Side-chain replacements in a nanobody against a bacterial SUI1-related protein

The site on this target, a bacterial protein related to translation initiation factor SUI1, poses a problem of mixed chemistry. Its helices place lysines and glutamates beside leucines and a tryptophan, so a binder must cover nonpolar surface while accommodating charges of both signs. All structures and binding outcomes below were computed, and none was measured.

Target sequence: MSKIVYSTDPALQKRCPRCKELEVSCTCAKAARVVEPPTVAKLRLEKSGRGGKTVTVIFDLPNDPAWLAELAGKLKKGCGVGGSAGEGRVEIQGDQREKLRELLPKLGFKTVKG

Starting nanobody (VHH, 124 residues): QVQLVESVGGLVQPGDSLRLSCAASGPDFDLFAMAWFRQVPGKEREFVSHILMDGNTKYADSVEGRFTISRDSAKRTVYLQMNTLAPEDTAAYYCAATLRVGFNSRRPGSYDSWGQGTLVTVSS

Computed backbone of the complex, before any changes:
Amino acid sequence: MSKIVYSTDPALQKRCPRCKELEVSCTCAKAARVVEPPTVAKLRLEKSGRGGKTVTVIFDLPNDPAWLAELAGKLKKGCGVGGSAGEGRVEIQGDQREKLRELLPKLGFKTVKG
Amino acid sequence: QVQLVESVGGLVQPGDSLRLSCAASGPDFDLFAMAWFRQVPGKEREFVSHILMDGNTKYADSVEGRFTISRDSAKRTVYLQMNTLAPEDTAAYYCAATLRVGFNSRRPGSYDSWGQGTLVTVSS
């Protein structure tokens, strides 16, 4: 019985320019740095814009747009209100501190201050 | 914590299809990322597929095109439709869930909750 030998297909023989492994075996994209999430969530109330409406802000977060958007999406849906993300912050409409103290630990934060 | 219960797996022939389901109990179903892993005895758990809160899906290369993950929020259930099954797909299949942000979906350690597993055997 013949052994299965790896293909001579030129596409399977290409090598990653960064790590020099075969492209089919390359882990550079899989090993791409993941944002190191903080273990502490810091909350405060702020007044938003000229209207002065209360928002709850989670601040001192990593300034990674994709990570912030993912966090904001979960917080908005979990609190049932609107919000925004950017510049190392997530803003949630209203005073949501009580809900956030319950929700943020479920999202991976160990401590909630504020 | 969410509790996860997989459907009964089965013994099938090569080329057959099988649909697994994973019922979730507890609050916040719509916030979870859900995944399927599988494990052959003596090997580590292997990523199969995930579905994120926003509906985004991803598949291991070995199953892409044959397996489909989906979610039904009303039934609080995640499904794995497995088509064109081969003996290499024989494994215990596990449902997993997490609320974590920025996790690595391919690593079992990123998931907080697990089902008990269900055996799928594809005869050779």

Residues are numbered sequentially along each chain, without an antibody numbering scheme. In the starting model, Asp28 of the binder's CDR1 formed a salt bridge with target Lys106, while Asp30 and Leu31 lay against target Lys77. Met53 of CDR2 covered target Gly73 and Lys74. In CDR3, Leu99 and Arg100 made backbone hydrogen bonds to target Lys74, Gly102 made one to target Glu70, and Val101 rested on target Trp67, Glu70 and Leu71. Every replacement was made in the binder, and each candidate was built from and compared with the running best, initially this design.

(1) According to the structural model, Asp28Tyr in CDR1 increased binding. Aspartate's salt bridge with target Lys106 gave way to a hydrogen bond with target Glu102 and packing against Glu102, Leu103 and Lys106. The ring probably gained by covering the leucine and the nonpolar stems of its charged neighbours while still offering a polar tip. Tyr28 was carried forward.

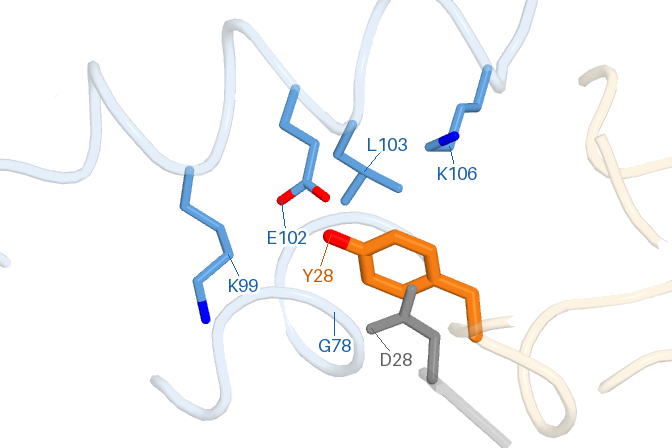
Asp28Tyr beside target Glu102, Leu103 and Lys106, with the old side chain in gray, the new one in orange and target residues in blue. Here and below, any dashes link polar atoms that lie close in one sampled model; only those that persist from model to model count as bonds in the text.

(2) For Tyr28Lys, predicted affinity was severely compromised. Tyrosine had packed along the target helix and hydrogen-bonded to its Glu102, whereas the lysine variant could not be placed reliably on the target. Loss of the ring and repulsion from target Lys99 and Lys106 were plausible causes. Tyr28 stayed.

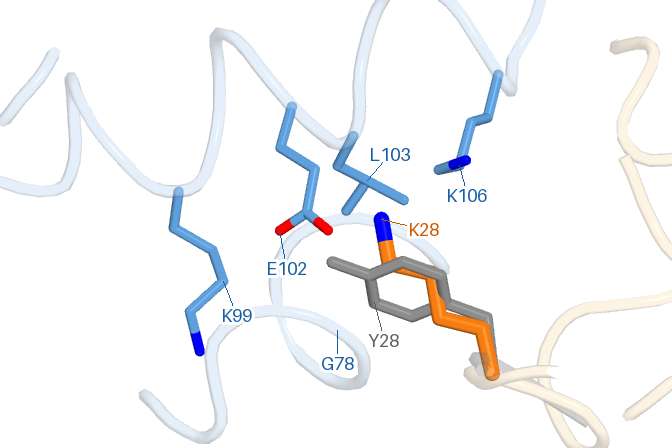
Tyr28Lys laid onto the earlier design's pose, near target Lys99, Glu102 and Lys106.

(3) When Arg100Ser was introduced into CDR3, modelled binding declined. Arginine had made a backbone hydrogen bond to target Lys74, but serine only grazed target Glu70, Lys74 and Leu107, and the binder moved. Since serine has the same backbone, the longer side chain may have helped hold the loop in position. Arg100 was retained.

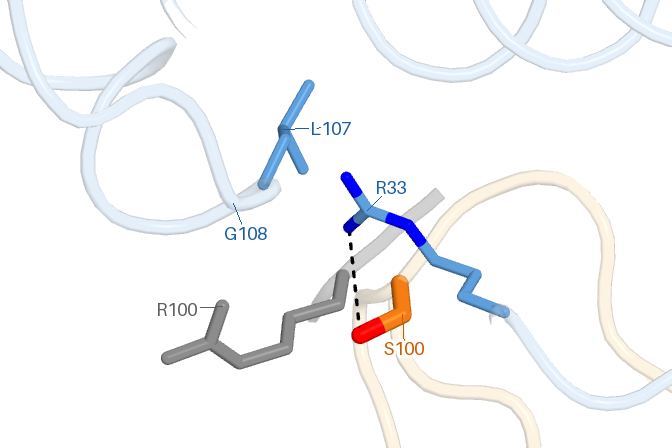
Arg100Ser with target Arg33, Leu107 and Gly108.

(4) Thr98Trp and Arg100Gln, made together in CDR3, put the candidate far below the running best in predicted binding. Thr98 had lightly touched target Lys74 and Arg100 had hydrogen-bonded to it, but the variant yielded no dependable complex. Tryptophan may have crowded the loop, although the two effects could not be separated. Neither replacement was kept.

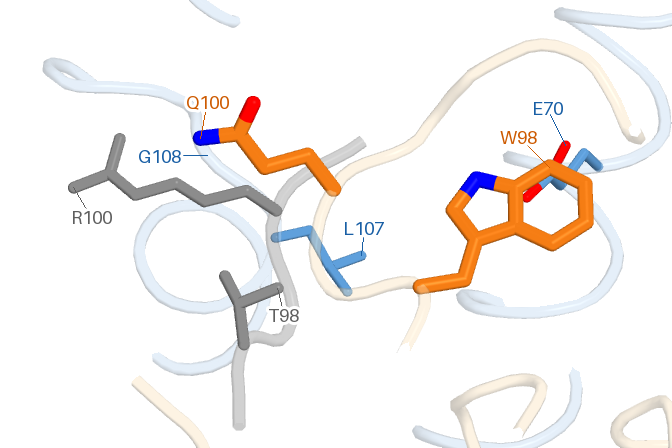
Thr98Trp and Arg100Gln with target Glu70, Leu107 and Gly108.

(5) Tyr28His rendered the binder less potent in the model. Histidine still lay against target Leu103 and Lys106 but lost both the packing and the hydrogen bond with Glu102. The smaller ring apparently could not span the same stretch of helix, and tyrosine was retained.

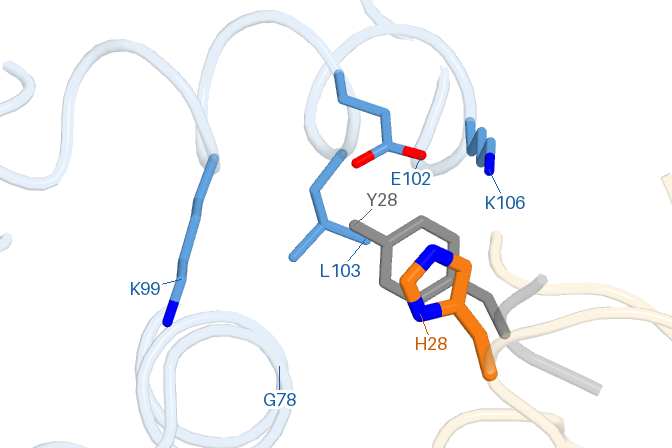
Tyr28His with target Glu102, Leu103 and Lys106.

(6) After Tyr28Phe in CDR1 and Leu99Ile in CDR3, predicted affinity was much lower, and no reliable binding arrangement emerged. The first replacement removed the hydroxyl available to target Glu102. The second moved a branch closer to the backbone of a residue that had hydrogen-bonded to target Lys74 and packed against Lys106 and Leu107. Either or both could have been responsible, and the pair was discarded.

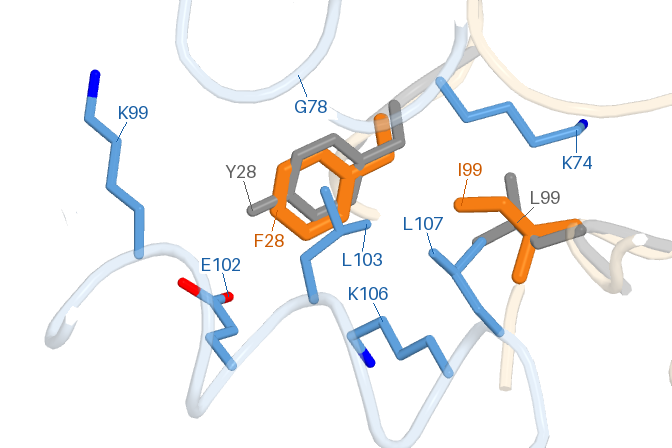
Tyr28Phe and Leu99Ile with target Lys74, Glu102, Lys106 and Leu107.

(7) The model indicated that Arg100Lys and Phe103Met, both in CDR3, together increased binding. Lys100 preserved the backbone hydrogen bond to target Lys74 and added packing against Leu107. Phe103 had brushed target Glu70, whereas Met103 had no persistent contact. The binder repositioned, and its Val101 gained a backbone-to-backbone hydrogen bond with target Leu107. Better seating of the loop was a likely explanation, though neither replacement could be credited alone. Both were carried forward.

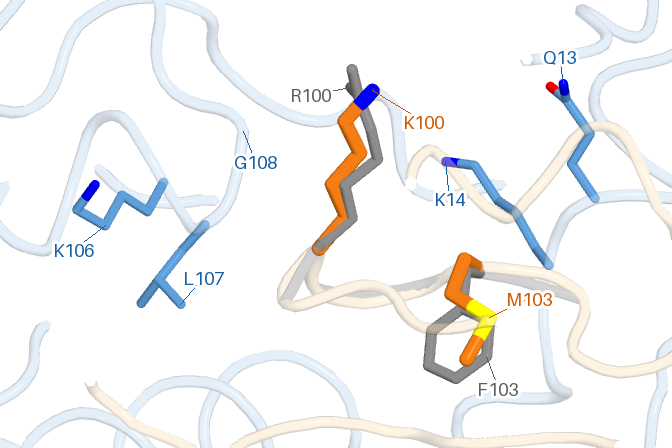
Arg100Lys and Phe103Met, with the old binder laid onto the new pose, and target Lys106, Leu107 and Gly108.

(8) With Gly102Tyr in CDR3, computed affinity was badly compromised. Glycine's backbone hydrogen bond to target Glu70 disappeared as the binder shifted. Tyrosine instead packed against target Arg33 and hydrogen-bonded to its backbone. These contacts apparently did not compensate for displacing a loop that glycine had let sit close to the helix. Gly102 stayed.

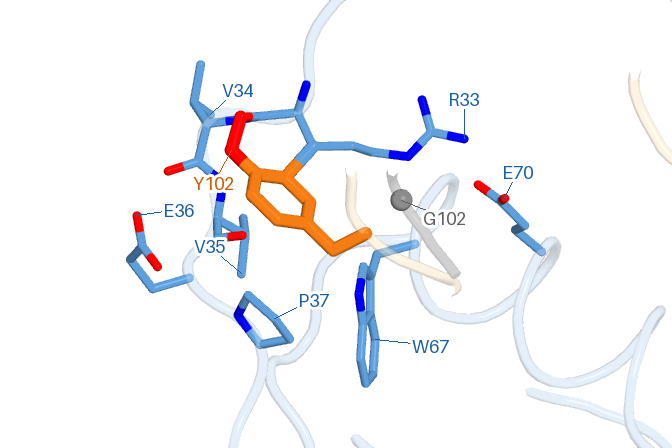
Gly102Tyr with target Arg33, Trp67 and Glu70.

(9) On introduction of Asp112Tyr into CDR3, predicted binding declined sharply, and the complex could not be modelled with confidence. Aspartate had made no lasting contact with the target, so the contacts did not explain the loss. An effect on loop shape or overall charge was possible. Asp112 was retained.

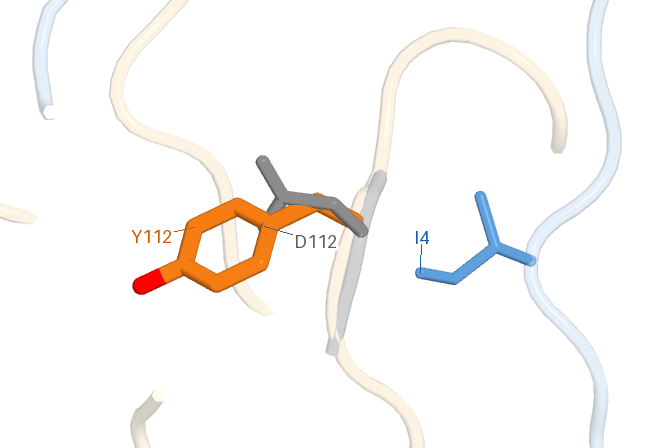
Asp112Tyr laid onto the earlier design's pose, with target Ile4.

(10) The prediction for Tyr28Arg placed it far below the running best. In place of tyrosine's contacts with target Glu102, Leu103 and Lys106, there was no trustworthy arrangement to inspect. Arginine could in principle pair with Glu102, but, as with lysine, the neighbouring positive charges may have disfavored it. Tyr28 remained.

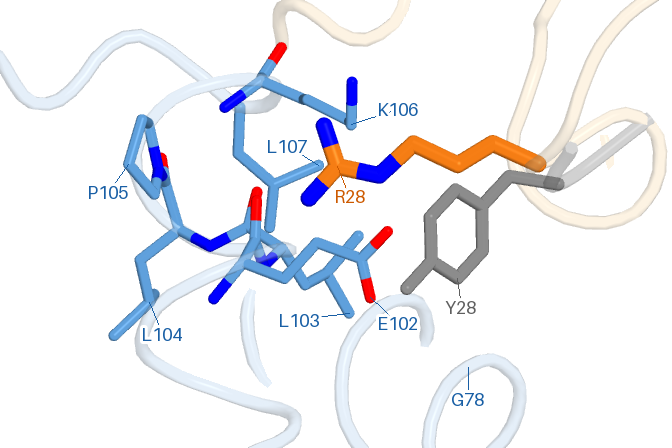
Tyr28Arg laid onto the earlier design's pose, near target Glu102, Leu103 and Lys106.

(11) Met53Phe in CDR2 made the binder more potent in the prediction. Methionine had packed against target Gly73, Lys74 and Lys77. After a shift in the binder's position, phenylalanine covered Gly73 and Lys74 and made a backbone hydrogen bond to Lys77. A glycine leaves a flat opening on a helix, which probably suited a rigid ring better than a flexible chain. Phe53 was carried forward.

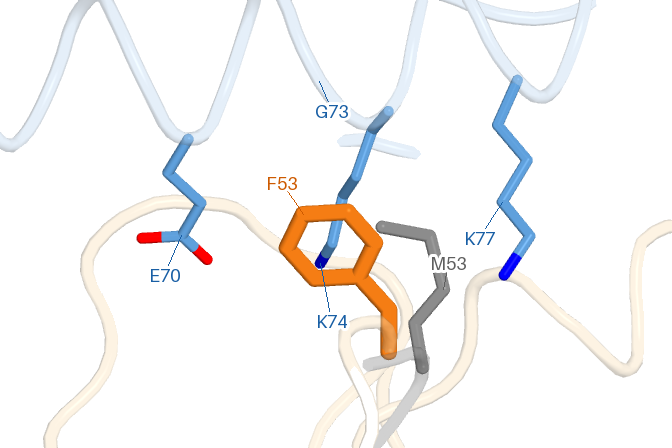
Met53Phe with target Gly73, Lys74 and Lys77.

(12) After Tyr28Phe alone, modelled affinity was lower. Phenylalanine kept the packing against target Glu102, Leu103 and Lys106 and lost only the hydrogen bond to Glu102. This comparison isolated the hydroxyl and suggested that it contributed beyond the ring itself. Tyrosine was kept.

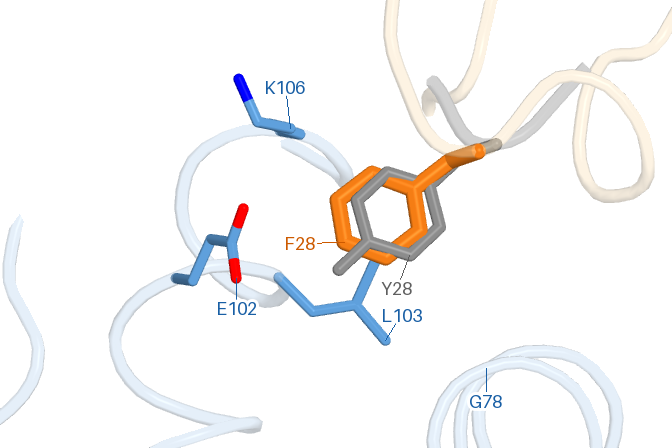
Tyr28Phe with target Glu102, Leu103 and Lys106.

(13) According to the model, Gly102Lys greatly decreased binding. Although lysine might have paired with target Glu70, it made only glancing contact, the backbone hydrogen bond to that residue was lost, and the binder moved. Two very different side chains had now disrupted the same bond, suggesting a need for glycine's small size or backbone flexibility. Gly102 was retained.

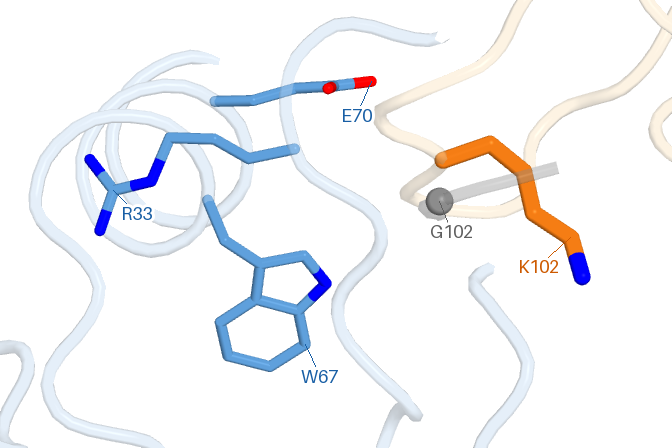
Gly102Lys with target Arg33, Trp67 and Glu70.

(14) For Met103Asn in CDR3, predicted affinity was essentially unaltered. Neither residue held a persistent contact with the target, which probably explained why a polar side chain could stand in for a nonpolar one. The running best kept Met103.

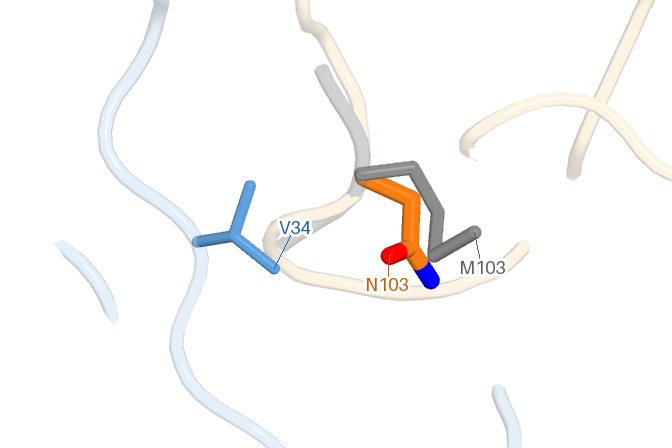
Met103Asn with target Val34.

(15) When Leu99Val was introduced into CDR3, computed binding declined. Valine kept the backbone hydrogen bond to target Lys74 and the packing against Lys106, and it also contacted Leu107. However, the binder shifted and its Tyr28 no longer packed against target Glu102. The shorter side chain, branched next to the backbone, may have altered the fit at a cost to CDR1. Leu99 stayed.

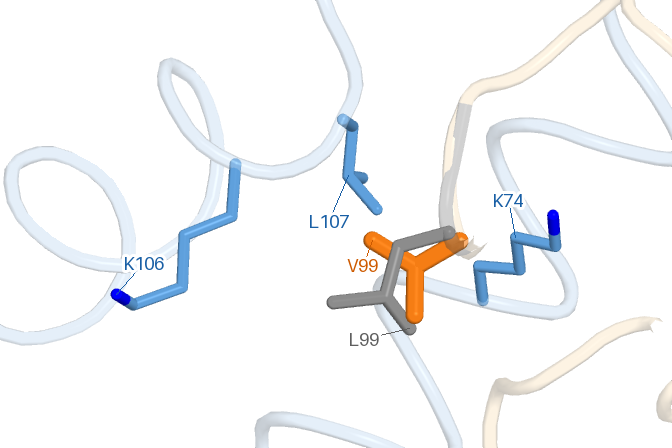
Leu99Val, with the old binder laid onto the new pose, beside target Lys74, Lys106 and Leu107.

(16) Modelling of Val101Tyr in CDR3 placed it far below the running best. Valine had packed against target Trp67, Glu70, Leu71 and Leu107. Tyrosine kept these neighbours and added Lys74, but the binder shifted and the backbone-to-backbone hydrogen bond with target Leu107 was lost. The ring was probably too large to let the loop settle into this largely nonpolar recess. Val101 was retained.

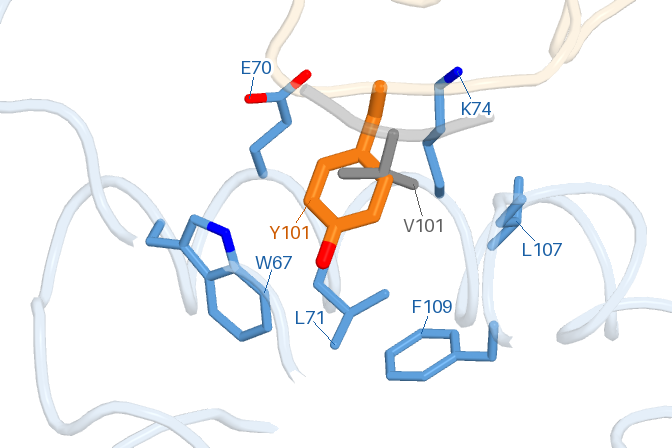
Val101Tyr among target Trp67, Glu70, Leu71, Lys74 and Leu107.

(17) Asn104Asp in CDR3 rendered the binder more potent in the model. Asparagine had no lasting target contact, whereas aspartate formed a backbone-to-backbone hydrogen bond with target Ala32. The binder's Gly102 gained a similar bond with target Val34, and its Met103 now packed against target Arg33. The negative charge may have drawn in this target loop, which carries Lys30 and Arg33, although no salt bridge was seen. Asp104 was carried forward.

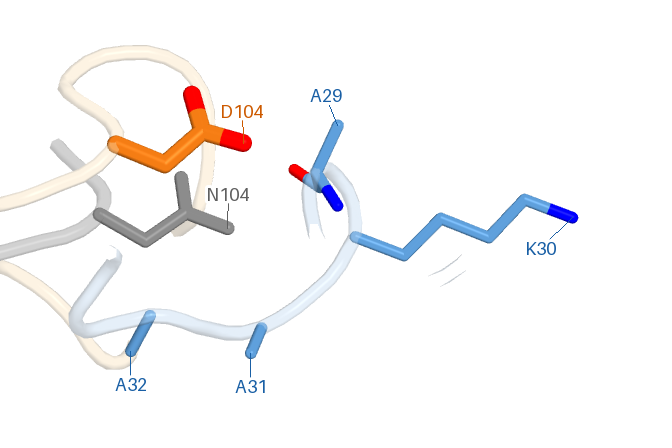
Asn104Asp with target Lys30, Ala31 and Ala32.

(18) After Val101Phe, predicted affinity was much lower. The ring retained valine's packing partners and also reached target Lys74 and Phe109, while binder Leu31 gained a backbone hydrogen bond to target Lys74. Yet the backbone bond between position 101 and target Leu107 was again lost. Since phenylalanine lacks tyrosine's hydroxyl, bulk was the likelier shared cause. Val101 stayed.

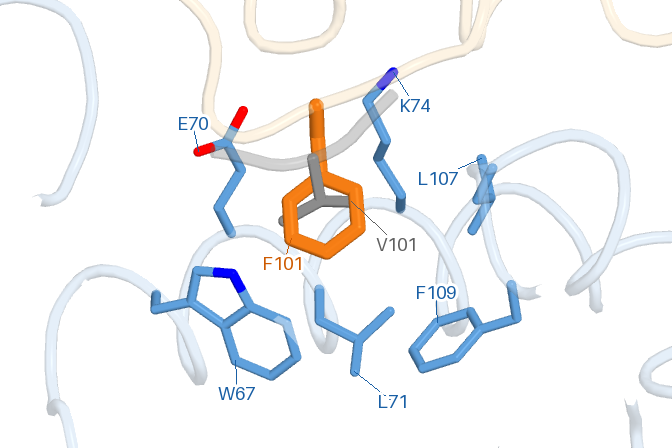
Val101Phe among target Trp67, Leu71, Lys74, Leu107 and Phe109.

(19) The structural model indicated that Asp104Phe decreased binding. Phenylalanine packed against target Glu70 and gave up the backbone bond with Ala32. The binder shifted, also losing the bond from its Gly102 to target Val34 and the packing of its Met103 against target Arg33. One new packing contact apparently could not replace the pairing with the target loop. Asp104 was retained.

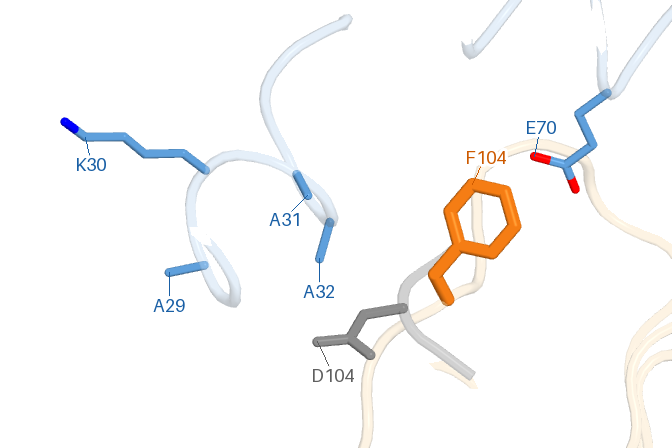
Asp104Phe with target Lys30, Ala32 and Glu70.

The best design overall was candidate 17, which carried Asp28Tyr, Met53Phe, Arg100Lys, Phe103Met and Asn104Asp. It was predicted to bind far better than the starting nanobody, with a confidently modelled interface.

Final sequence: QVQLVESVGGLVQPGDSLRLSCAASGPYFDLFAMAWFRQVPGKEREFVSHILFDGNTKYADSVEGRFTISRDSAKRTVYLQMNTLAPEDTAAYYCAATLKVGMDSRRPGSYDSWGQGTLVTVSS

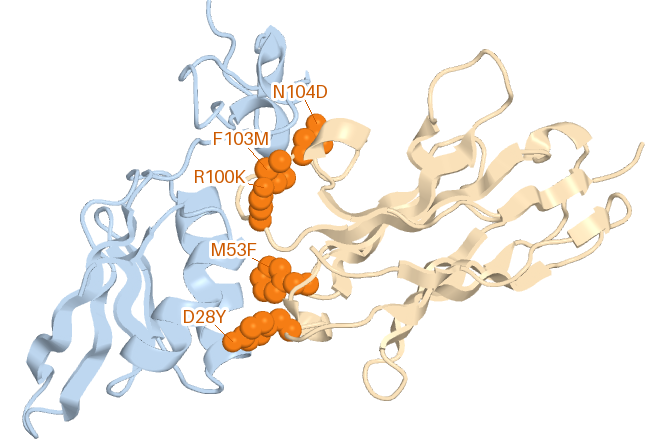
The whole final complex, with the target in pale blue, the binder in pale orange and side chains that differ from the start as orange spheres.

Against this target, the predictions favored aromatic rings on the helix surfaces. Binder position 28 was best served by tyrosine, with its ring against target Leu103 and Lys106 and its hydroxyl available to Glu102. Position 53 favored phenylalanine over target Gly73 and Lys74. Binder Leu31, which was never varied, also packed against the helices.

In CDR3, the predictions favored side chains that preserved backbone hydrogen bonds: leucine at 99 and a long basic residue at 100 for the bonds to target Lys74, compact valine at 101 beside target Trp67, Leu71 and Leu107, and glycine at 102 for the bonds to target Glu70 and Val34. Lys100 was adopted only as part of a pair and ended close to the like charge of target Arg33. Aspartate at 104 favored pairing with the target loop around Ala32, while position 103 tolerated asparagine before that pairing formed.

The largest predicted losses from single replacements came from lysine or arginine at binder position 28, aromatic rings at 101, either side chain tried at 102, and tyrosine in place of Asp112. Added contacts were not favored when they came at the expense of CDR3's backbone hydrogen bonds.